# Binding an exposed strand and turn of adenosylcobinamide kinase

A site rich in glycine and alanine offers a binder few side chains to grip. On adenosylcobinamide kinase from Candidatus Borkfalkia, the site considered here combined these small residues with two isoleucines, bordered by glutamines and charged groups. The chemical problem was to cover the nonpolar surface closely while leaving its polar neighbours with partners or access to water. All structures and changes in binding described here were computed predictions, not experimental observations.

The target sequence was: MLTLVIGGRSQGKIEFIRTQFGLSDAEIVSASQIDAYPSARALVHLEELVRERGGAALSALEEWLASEDRIVCCDEVGLGVVPVDRAEREYRDEVGKTLCALAARAERVYRVIAGIGQRIK

The starting minibinder, 91 residues long, was: SEEDRREAEEMIRSLRELRRKLREEGASEELLDEVEFYIEVFEARKNEGLTSEEFKKRLERSGVMDKLSEEFKEAVRNSNDPELRKFFLGQ

Predicted structure:
């Protein structure tokens, strides 16, 4: 089972994951650290991995995603004013594509706003 | 509970009316976006059926109430809406 948790920056997504799924701090790691902690149950800050690897971020996670009960947390980048910087627009587009792909695969999707998690899939 | 969802819906209506009036008055996009954000917050309360206590606790932990702009507070003050004033300004 794959669960996707999305929401704006600083909306309480990590605390939501901890309490909703009963995870310890050791079970929650940055997506950028997956190679060092492959047994993690939840990966957070997927948007940072996308910044590092672009479209290859999802490919880097494929083996880990194949296991049961995986949780992925990602900022919804693209809220507010559209950036004038081309690199930032491309980054926002890449996060959006990655989130669309993950949302299609996930059995559950939550959006978190102001500490409130809503099941949207 | 049903009562909790009804309370959320009443606040959503108040915020939508505020947004409509502010738009007619030519309010900035930043202010309109802030009102829209709080509409979404109360939509989340409604959909999850949170009690007033649960909702306020979530808002407190998230820190969003510490980020109310002065423009938003003035708009609520000028609206003469007692529910908005009670919630956002502490009366």
């Amino acid at each position: 089972m794959l669960t996707l948790v999305i929401g704006g920056r600083s909306q309480g997504k990590i605390e939501f994951i901890r309490t909703q799924f009963g995870l310890s701090d050791a079970e929650i790691v940055s997506a950028s650290q997956i190679d060092a902690y492959p047994s993690a149950r939840a990966l957070v800050h997927l948007e940072e991995l996308v910044r590092e690897r672009g479209g290859a971020a999802l490919s880097a996670l494929e083996e880990w995603l194949a296991s049961e009960d995986r949780i992925v947390c990602c900022d919804e980048v693209g809220l507010g004013v559209v950036p004038v910087d081309r690199a930032e627009r491309e980054y926002r587009d890449e996060v959006g594509k990655t989130l669309c792909a993950l949302a299609a695969r996930a059995e559950r999707v939550y959006r978190v706003i102001a500490g409130i998690g809503q099941r949207i899939k | 509970s049903e009562e909790d969802r009804r309370e959320a819906e009443e606040m959503i209506r108040s915020l939508r009316e505020l947004r409509r009036k502010l738009r007619e008055e030519g309010a900035s996009e930043e202010l309109l976006d802030e009102v829209e954000f709080y509409i979404e917050v109360f939509e989340a309360r409604k959909n999850e059926g949170l009690t007033s206590e649960e909702f306020k606790k979530r808002l407190e932990r998230s820190g969003v109430m510490d980020k109310l702009s002065e423009e938003f507070k003035e708009a609520v003050r000028n609206s003469n809406d007692p529910e908005l004033r009670k919630f956002f300004l502490g009366q």

Each mutant was made from, and compared with, the best design so far, called the parent sequence. Target residues are identified as such; all others belong to the binder.

## The strand and its polar flanks

In E48L+R58D+S62N, E48 on helix 2 had rested against target G117 and Q118, while on helix 3, R58 had covered target G115 and I116, and S62 target A114. The mutant ranked far lower. It could not be placed reliably on the target, leaving the responsible edit unknown.

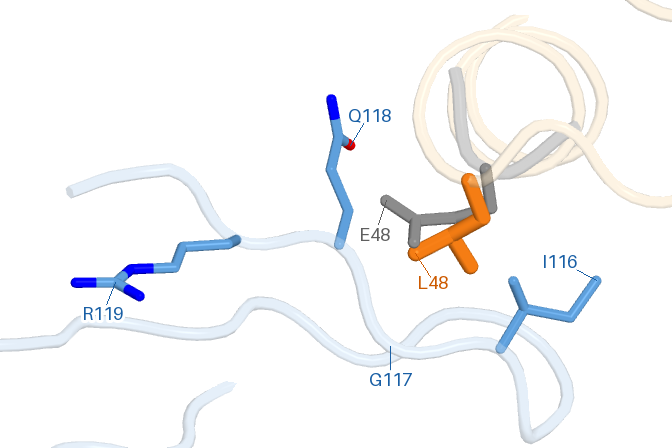
E48L is shown with the old side chain in gray, the new one in orange, and target I116, G117, Q118 and R119 in blue. In every panel, a dashed line is a polar contact in that particular model; some don't hold up in repeat predictions, and the text doesn't count them.

V41S+R58Q+R61L changed R58 again, along with V41, which lay against target I113 and A114, and R61, which formed a salt bridge with target E15. Predicted binding was much weaker, and no dependable complex emerged. Losing both a nonpolar contact and a charge pair was a plausible cause.

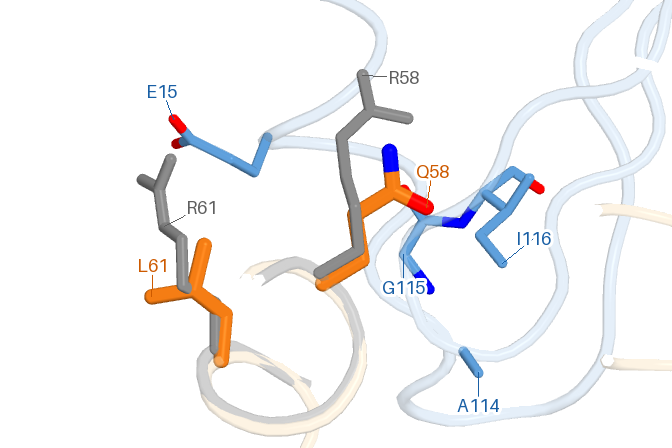
R58Q+R61L is overlaid on the parent pose beside target E15, A114, G115 and I116.

N47D+E48V altered the end of helix 2, where N47 grazed target Q118 and E48 met target G117 and Q118. This mutant ranked higher and became the parent sequence. D47 still only grazed target Q118, but V48 settled against target I116, and the unedited E40 gained a salt bridge with target R111. Either the pairing of valine with isoleucine or the new charge pair may have helped.

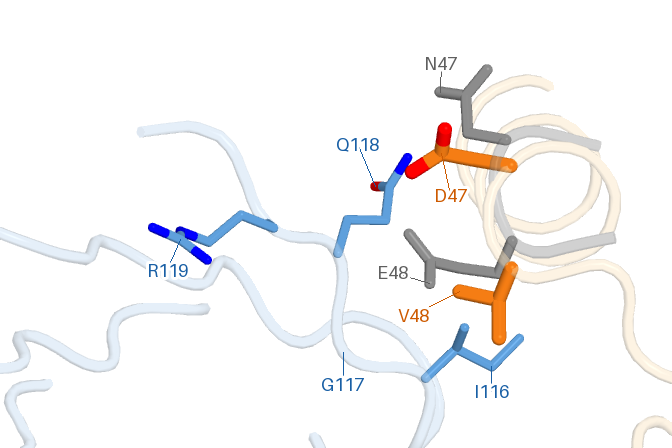
N47D+E48V is shown with target I116, G117, Q118 and R119.

A44S+L50V replaced A44 on helix 2, seated against target I116 and Q118, and L50 in the following loop, also against target I116. The pair was computed to be highly unfavorable, with no credible binding geometry. Serine may have buried an unpaired hydroxyl, or valine may have lacked leucine's reach.

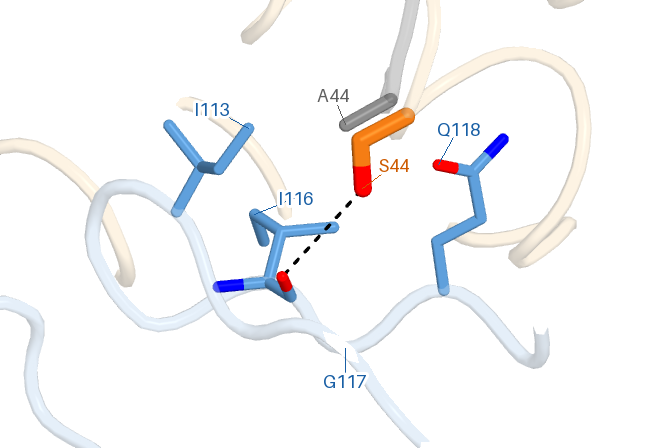
A44S is shown with target I113, I116, G117 and Q118.

E40F+E43Q+F55M involved the E40 salt bridge to target R111, the marginal contact of E43 with target Q118, and the F55 ring against target I116. It was predicted to impair binding severely. The binder's placement became uncertain, possibly through loss of the charge pair or of aromatic packing from helix 3.

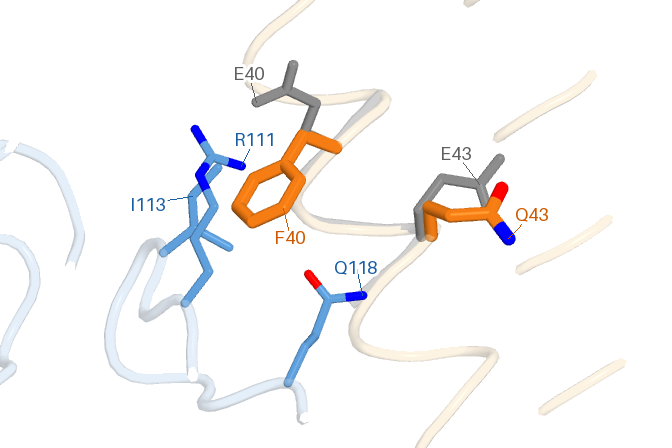
E40F+E43Q is overlaid on the parent pose near target R111, I113 and Q118.

## Around the isoleucines and the turn

F37L+V41L+L50F exchanged one set of hydrophobic residues for another. F37 had contacted target Q11 and I113, V41 target I113 and A114, and L50 target I116. The mutant ranked much lower and lacked a well-defined pose, suggesting that shape mattered as well as hydrophobicity.

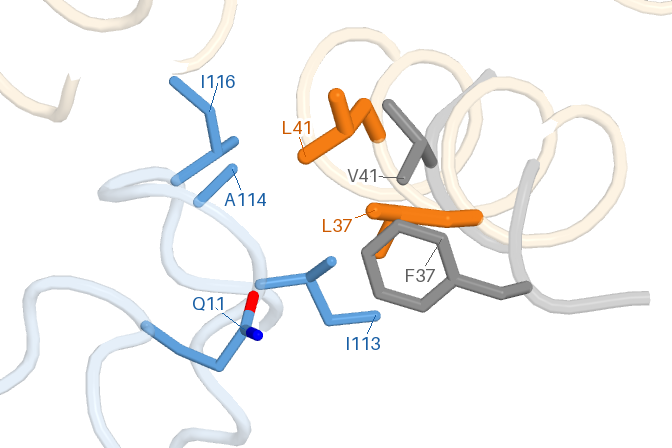
F37L+V41L is shown with target Q11, I113, A114 and I116.

A44G+D47N+L50W changed two residues flanking target I116 and restored asparagine beside target Q118. Predicted binding was far weaker, and the complex was poorly defined. Glycine could have loosened helix 2, while tryptophan could have crowded the interface.

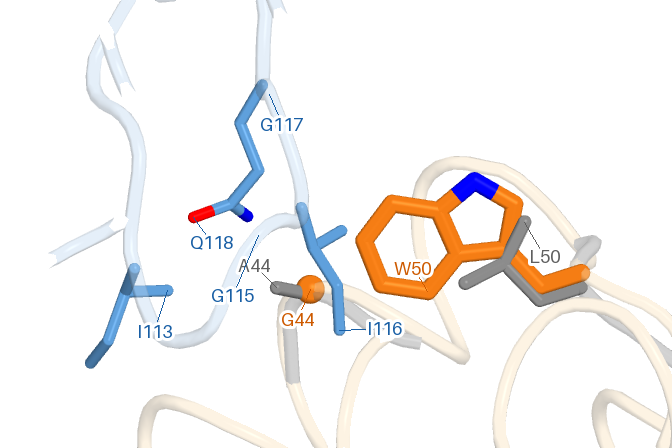
A44G+L50W is overlaid on the parent pose with target I113 and G115 through Q118.

In E43D+R45M+V64I, E43 and R45 had brushed target Q118 and I116, respectively, and the loop residue V64 had sat against target A114. These edits were computed to be strongly unfavorable. Both light contacts persisted and V48 gained contact with target Q118, but I64 scarcely reached target A114. A poorer fit at the turn was possible, although the contacts did not explain so large a decline.

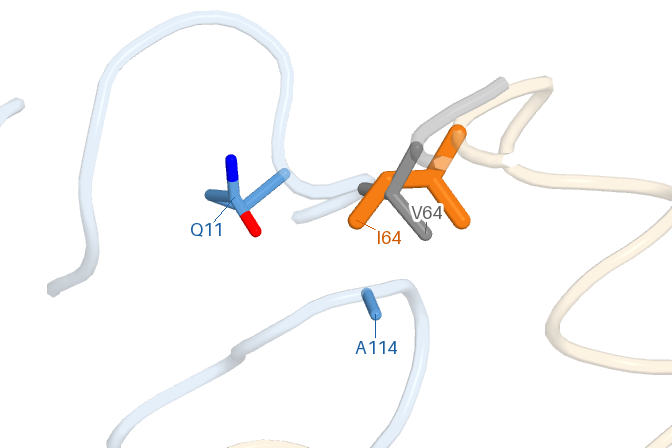
V64I is shown with target Q11 and A114.

S1G+K56N+L59V concerned two residues without lasting target contact, S1 and K56, and L59 on helix 3, which skimmed target A114. The ranking was essentially unchanged, and the parent sequence was retained. V59 lightly touched target A114 and I116, and V48 met target Q118, apparently to little net effect.

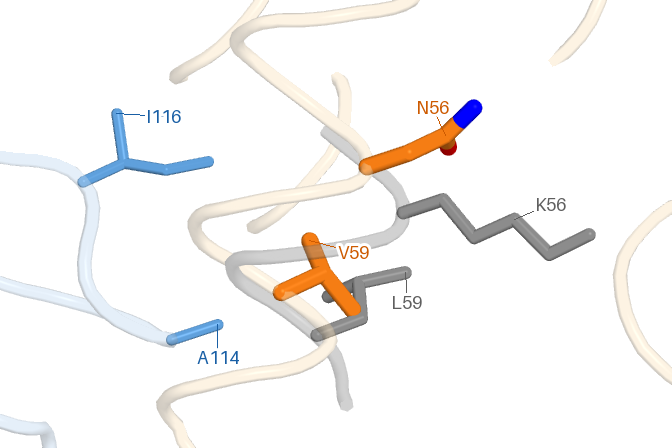
K56N+L59V is shown with target A114 and I116.

F37L+E40M+L59V combined the same L59 edit with removal of the ring against target Q11 and I113 and the carboxylate paired with target R111. Predicted binding was weaker. L37 and M40 both lay against target I113, and V59 stayed marginal at target A114. The added nonpolar contact seemingly did not compensate for losing those with target Q11 and R111.

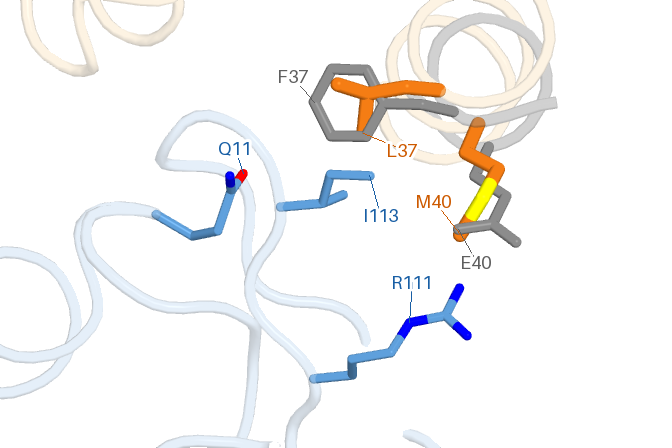
F37L+E40M is shown with target Q11, R111 and I113.

In A44I+R58A+E83A, A44 had fitted against target I116 and Q118, and R58 had covered target G115 and I116 while hydrogen bonding to that glycine's backbone. E83, on helix 5, had no persistent target contact. The mutant ranked far lower and could not be positioned with confidence. Isoleucine may have been too bulky for the space alanine occupied, although its effect was not isolated.

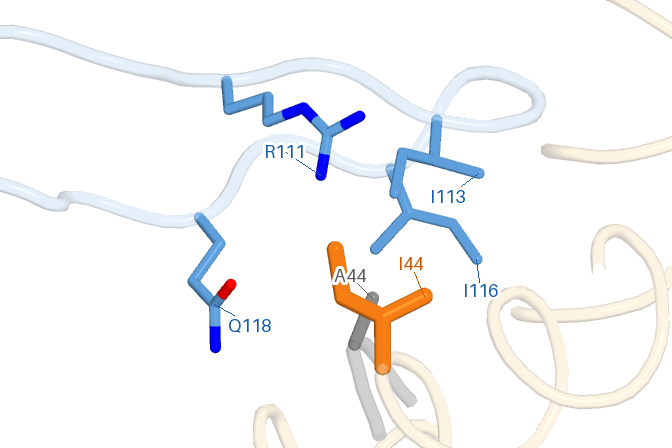
A44I is shown with target R111, I113, I116 and Q118.

## The glutamine loop and the helix 3 face

F37Y+K56N+R58L added a hydroxyl to the ring beside target Q11 and I113, changed the noncontacting K56, and replaced the arginine bonded to target G115. It was predicted to improve binding and became the parent sequence. Y37 kept both ring contacts and hydrogen bonded to target Q11. N56 remained off the interface, while L58 only brushed target A114, G115 and I116. Tyrosine's fit to a boundary between polar and nonpolar surface offered a likely, though unisolated, explanation.

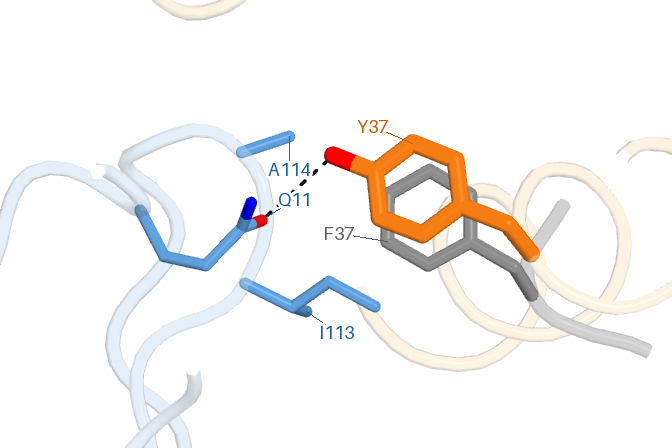
F37Y is shown with target Q11, I113 and A114.

Y37M+V41A+L59D replaced that tyrosine, shortened the valine against target I113 and A114, and charged a position grazing target A114. Predicted binding was much weaker, with no reliable arrangement of the two chains. Lost hydrogen bonding, reduced packing and an acid near nonpolar surface could each have contributed.

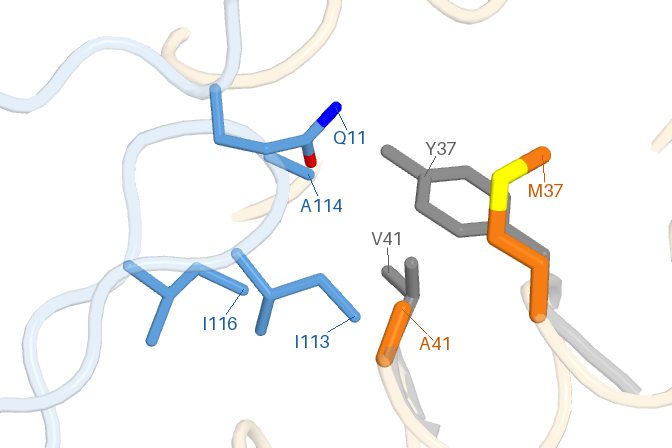
Y37M+V41A is overlaid on the parent pose with target Q11, I113, A114 and I116.

In E40G+L59F+R61E, E40 and R61 had formed salt bridges with target R111 and E15, respectively, and L59 had skimmed target A114. The combination was computed to be very unfavorable and gave no trustworthy pose. Neither salt bridge remained chemically possible, and E61 may have repelled target E15.

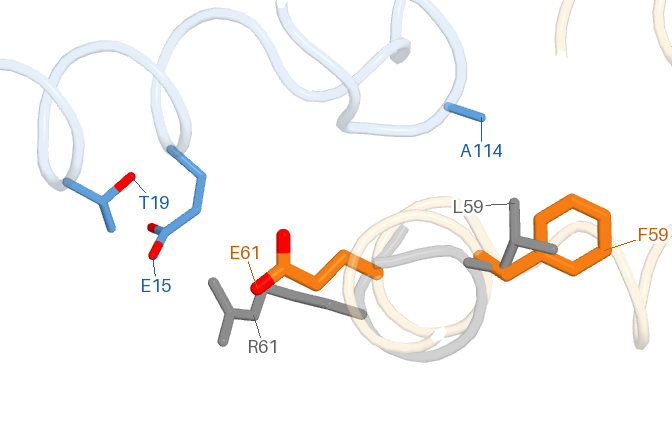
L59F+R61E is overlaid on the parent pose near target E15, T19 and A114.

Y37H+E43K+R45Q altered the ring against target Q11 and I113, together with the faint contacts of E43 and R45 to target Q118 and I116. The edits were predicted to impair binding greatly, leaving the contacts unresolved. Histidine may have matched neither tyrosine's reach nor its packing, although the charge reversal at position 43 was another candidate.

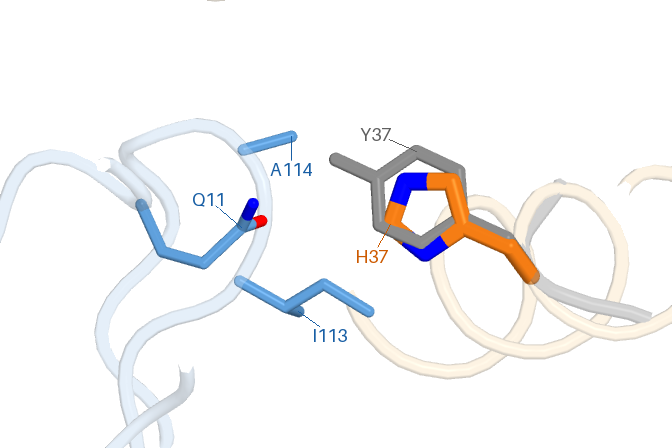
Y37H is overlaid on the parent pose with target Q11, I113 and A114.

In Y38W+L58A+L59V, Y38 on helix 2 had made no sustained target contact, L58 had brushed target A114, G115 and I116, and L59 had grazed target A114. The mutant ranked higher and was carried forward. A58 sat against target G115, V59 remained marginal, W38 stayed off the interface, and the E40 salt bridge to target R111 disappeared. Alanine may have fitted the turn more closely, but the contacts did not fully explain the gain.

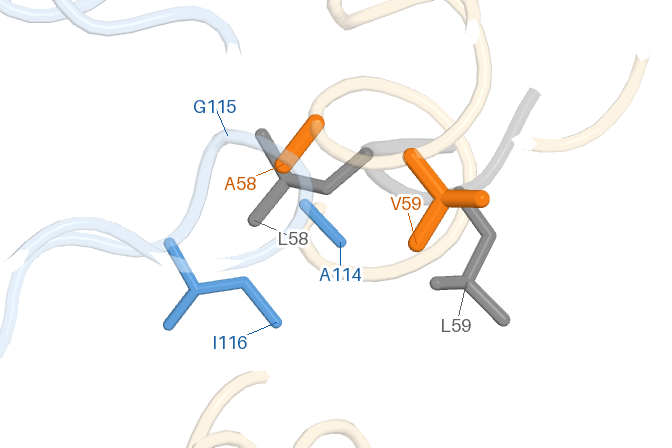
L58A+L59V is shown with target A114, G115 and I116.

## The interface as a whole

That mutant was the best design overall. Carrying F37Y+Y38W+N47D+E48V+K56N+R58A+L59V relative to the start, it ranked far higher than the starting design and had a confidently predicted interface.

Its sequence was: SEEDRREAEEMIRSLRELRRKLREEGASEELLDEVEYWIEVFEARKDVGLTSEEFNKAVERSGVMDKLSEEFKEAVRNSNDPELRKFFLGQ

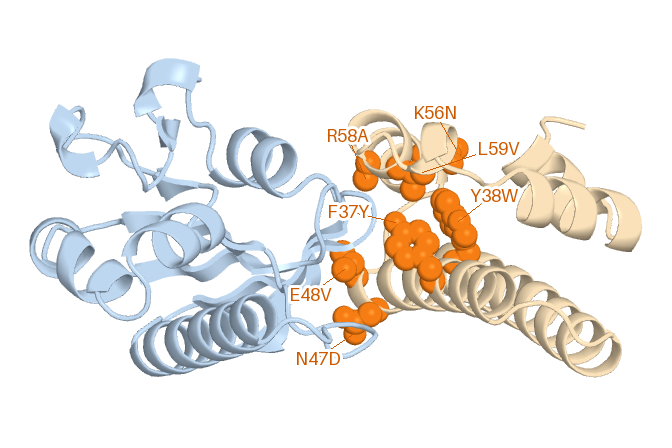
The final complex is shown with the target in pale blue, the binder in pale orange, and side chains differing from the start as orange spheres.

The predictions favored a closely fitted nonpolar centre: V41 against target I113 and A114, the small A44 with the larger L50 and F55 around target I116, and the compact S62 and V64 against target A114. At the edges, they favored a hydrogen-bonding ring, Y37, for target Q11 and I113, and accommodated a small A58 at target G115. D47 hydrogen bonded to target Q118 with V48 alongside, and the positively charged R61 lay against target E15. Neither arginine at position 58 nor the E40 salt bridge was indispensable.

The predictions argued against resizing or adding polarity at positions 41 and 44, replacing L50 or F55, giving up the six-membered ring at position 37, and removing the positive charge at position 61. Because these edits always came with others, the evidence applied more firmly to the overall pattern than to any single residue.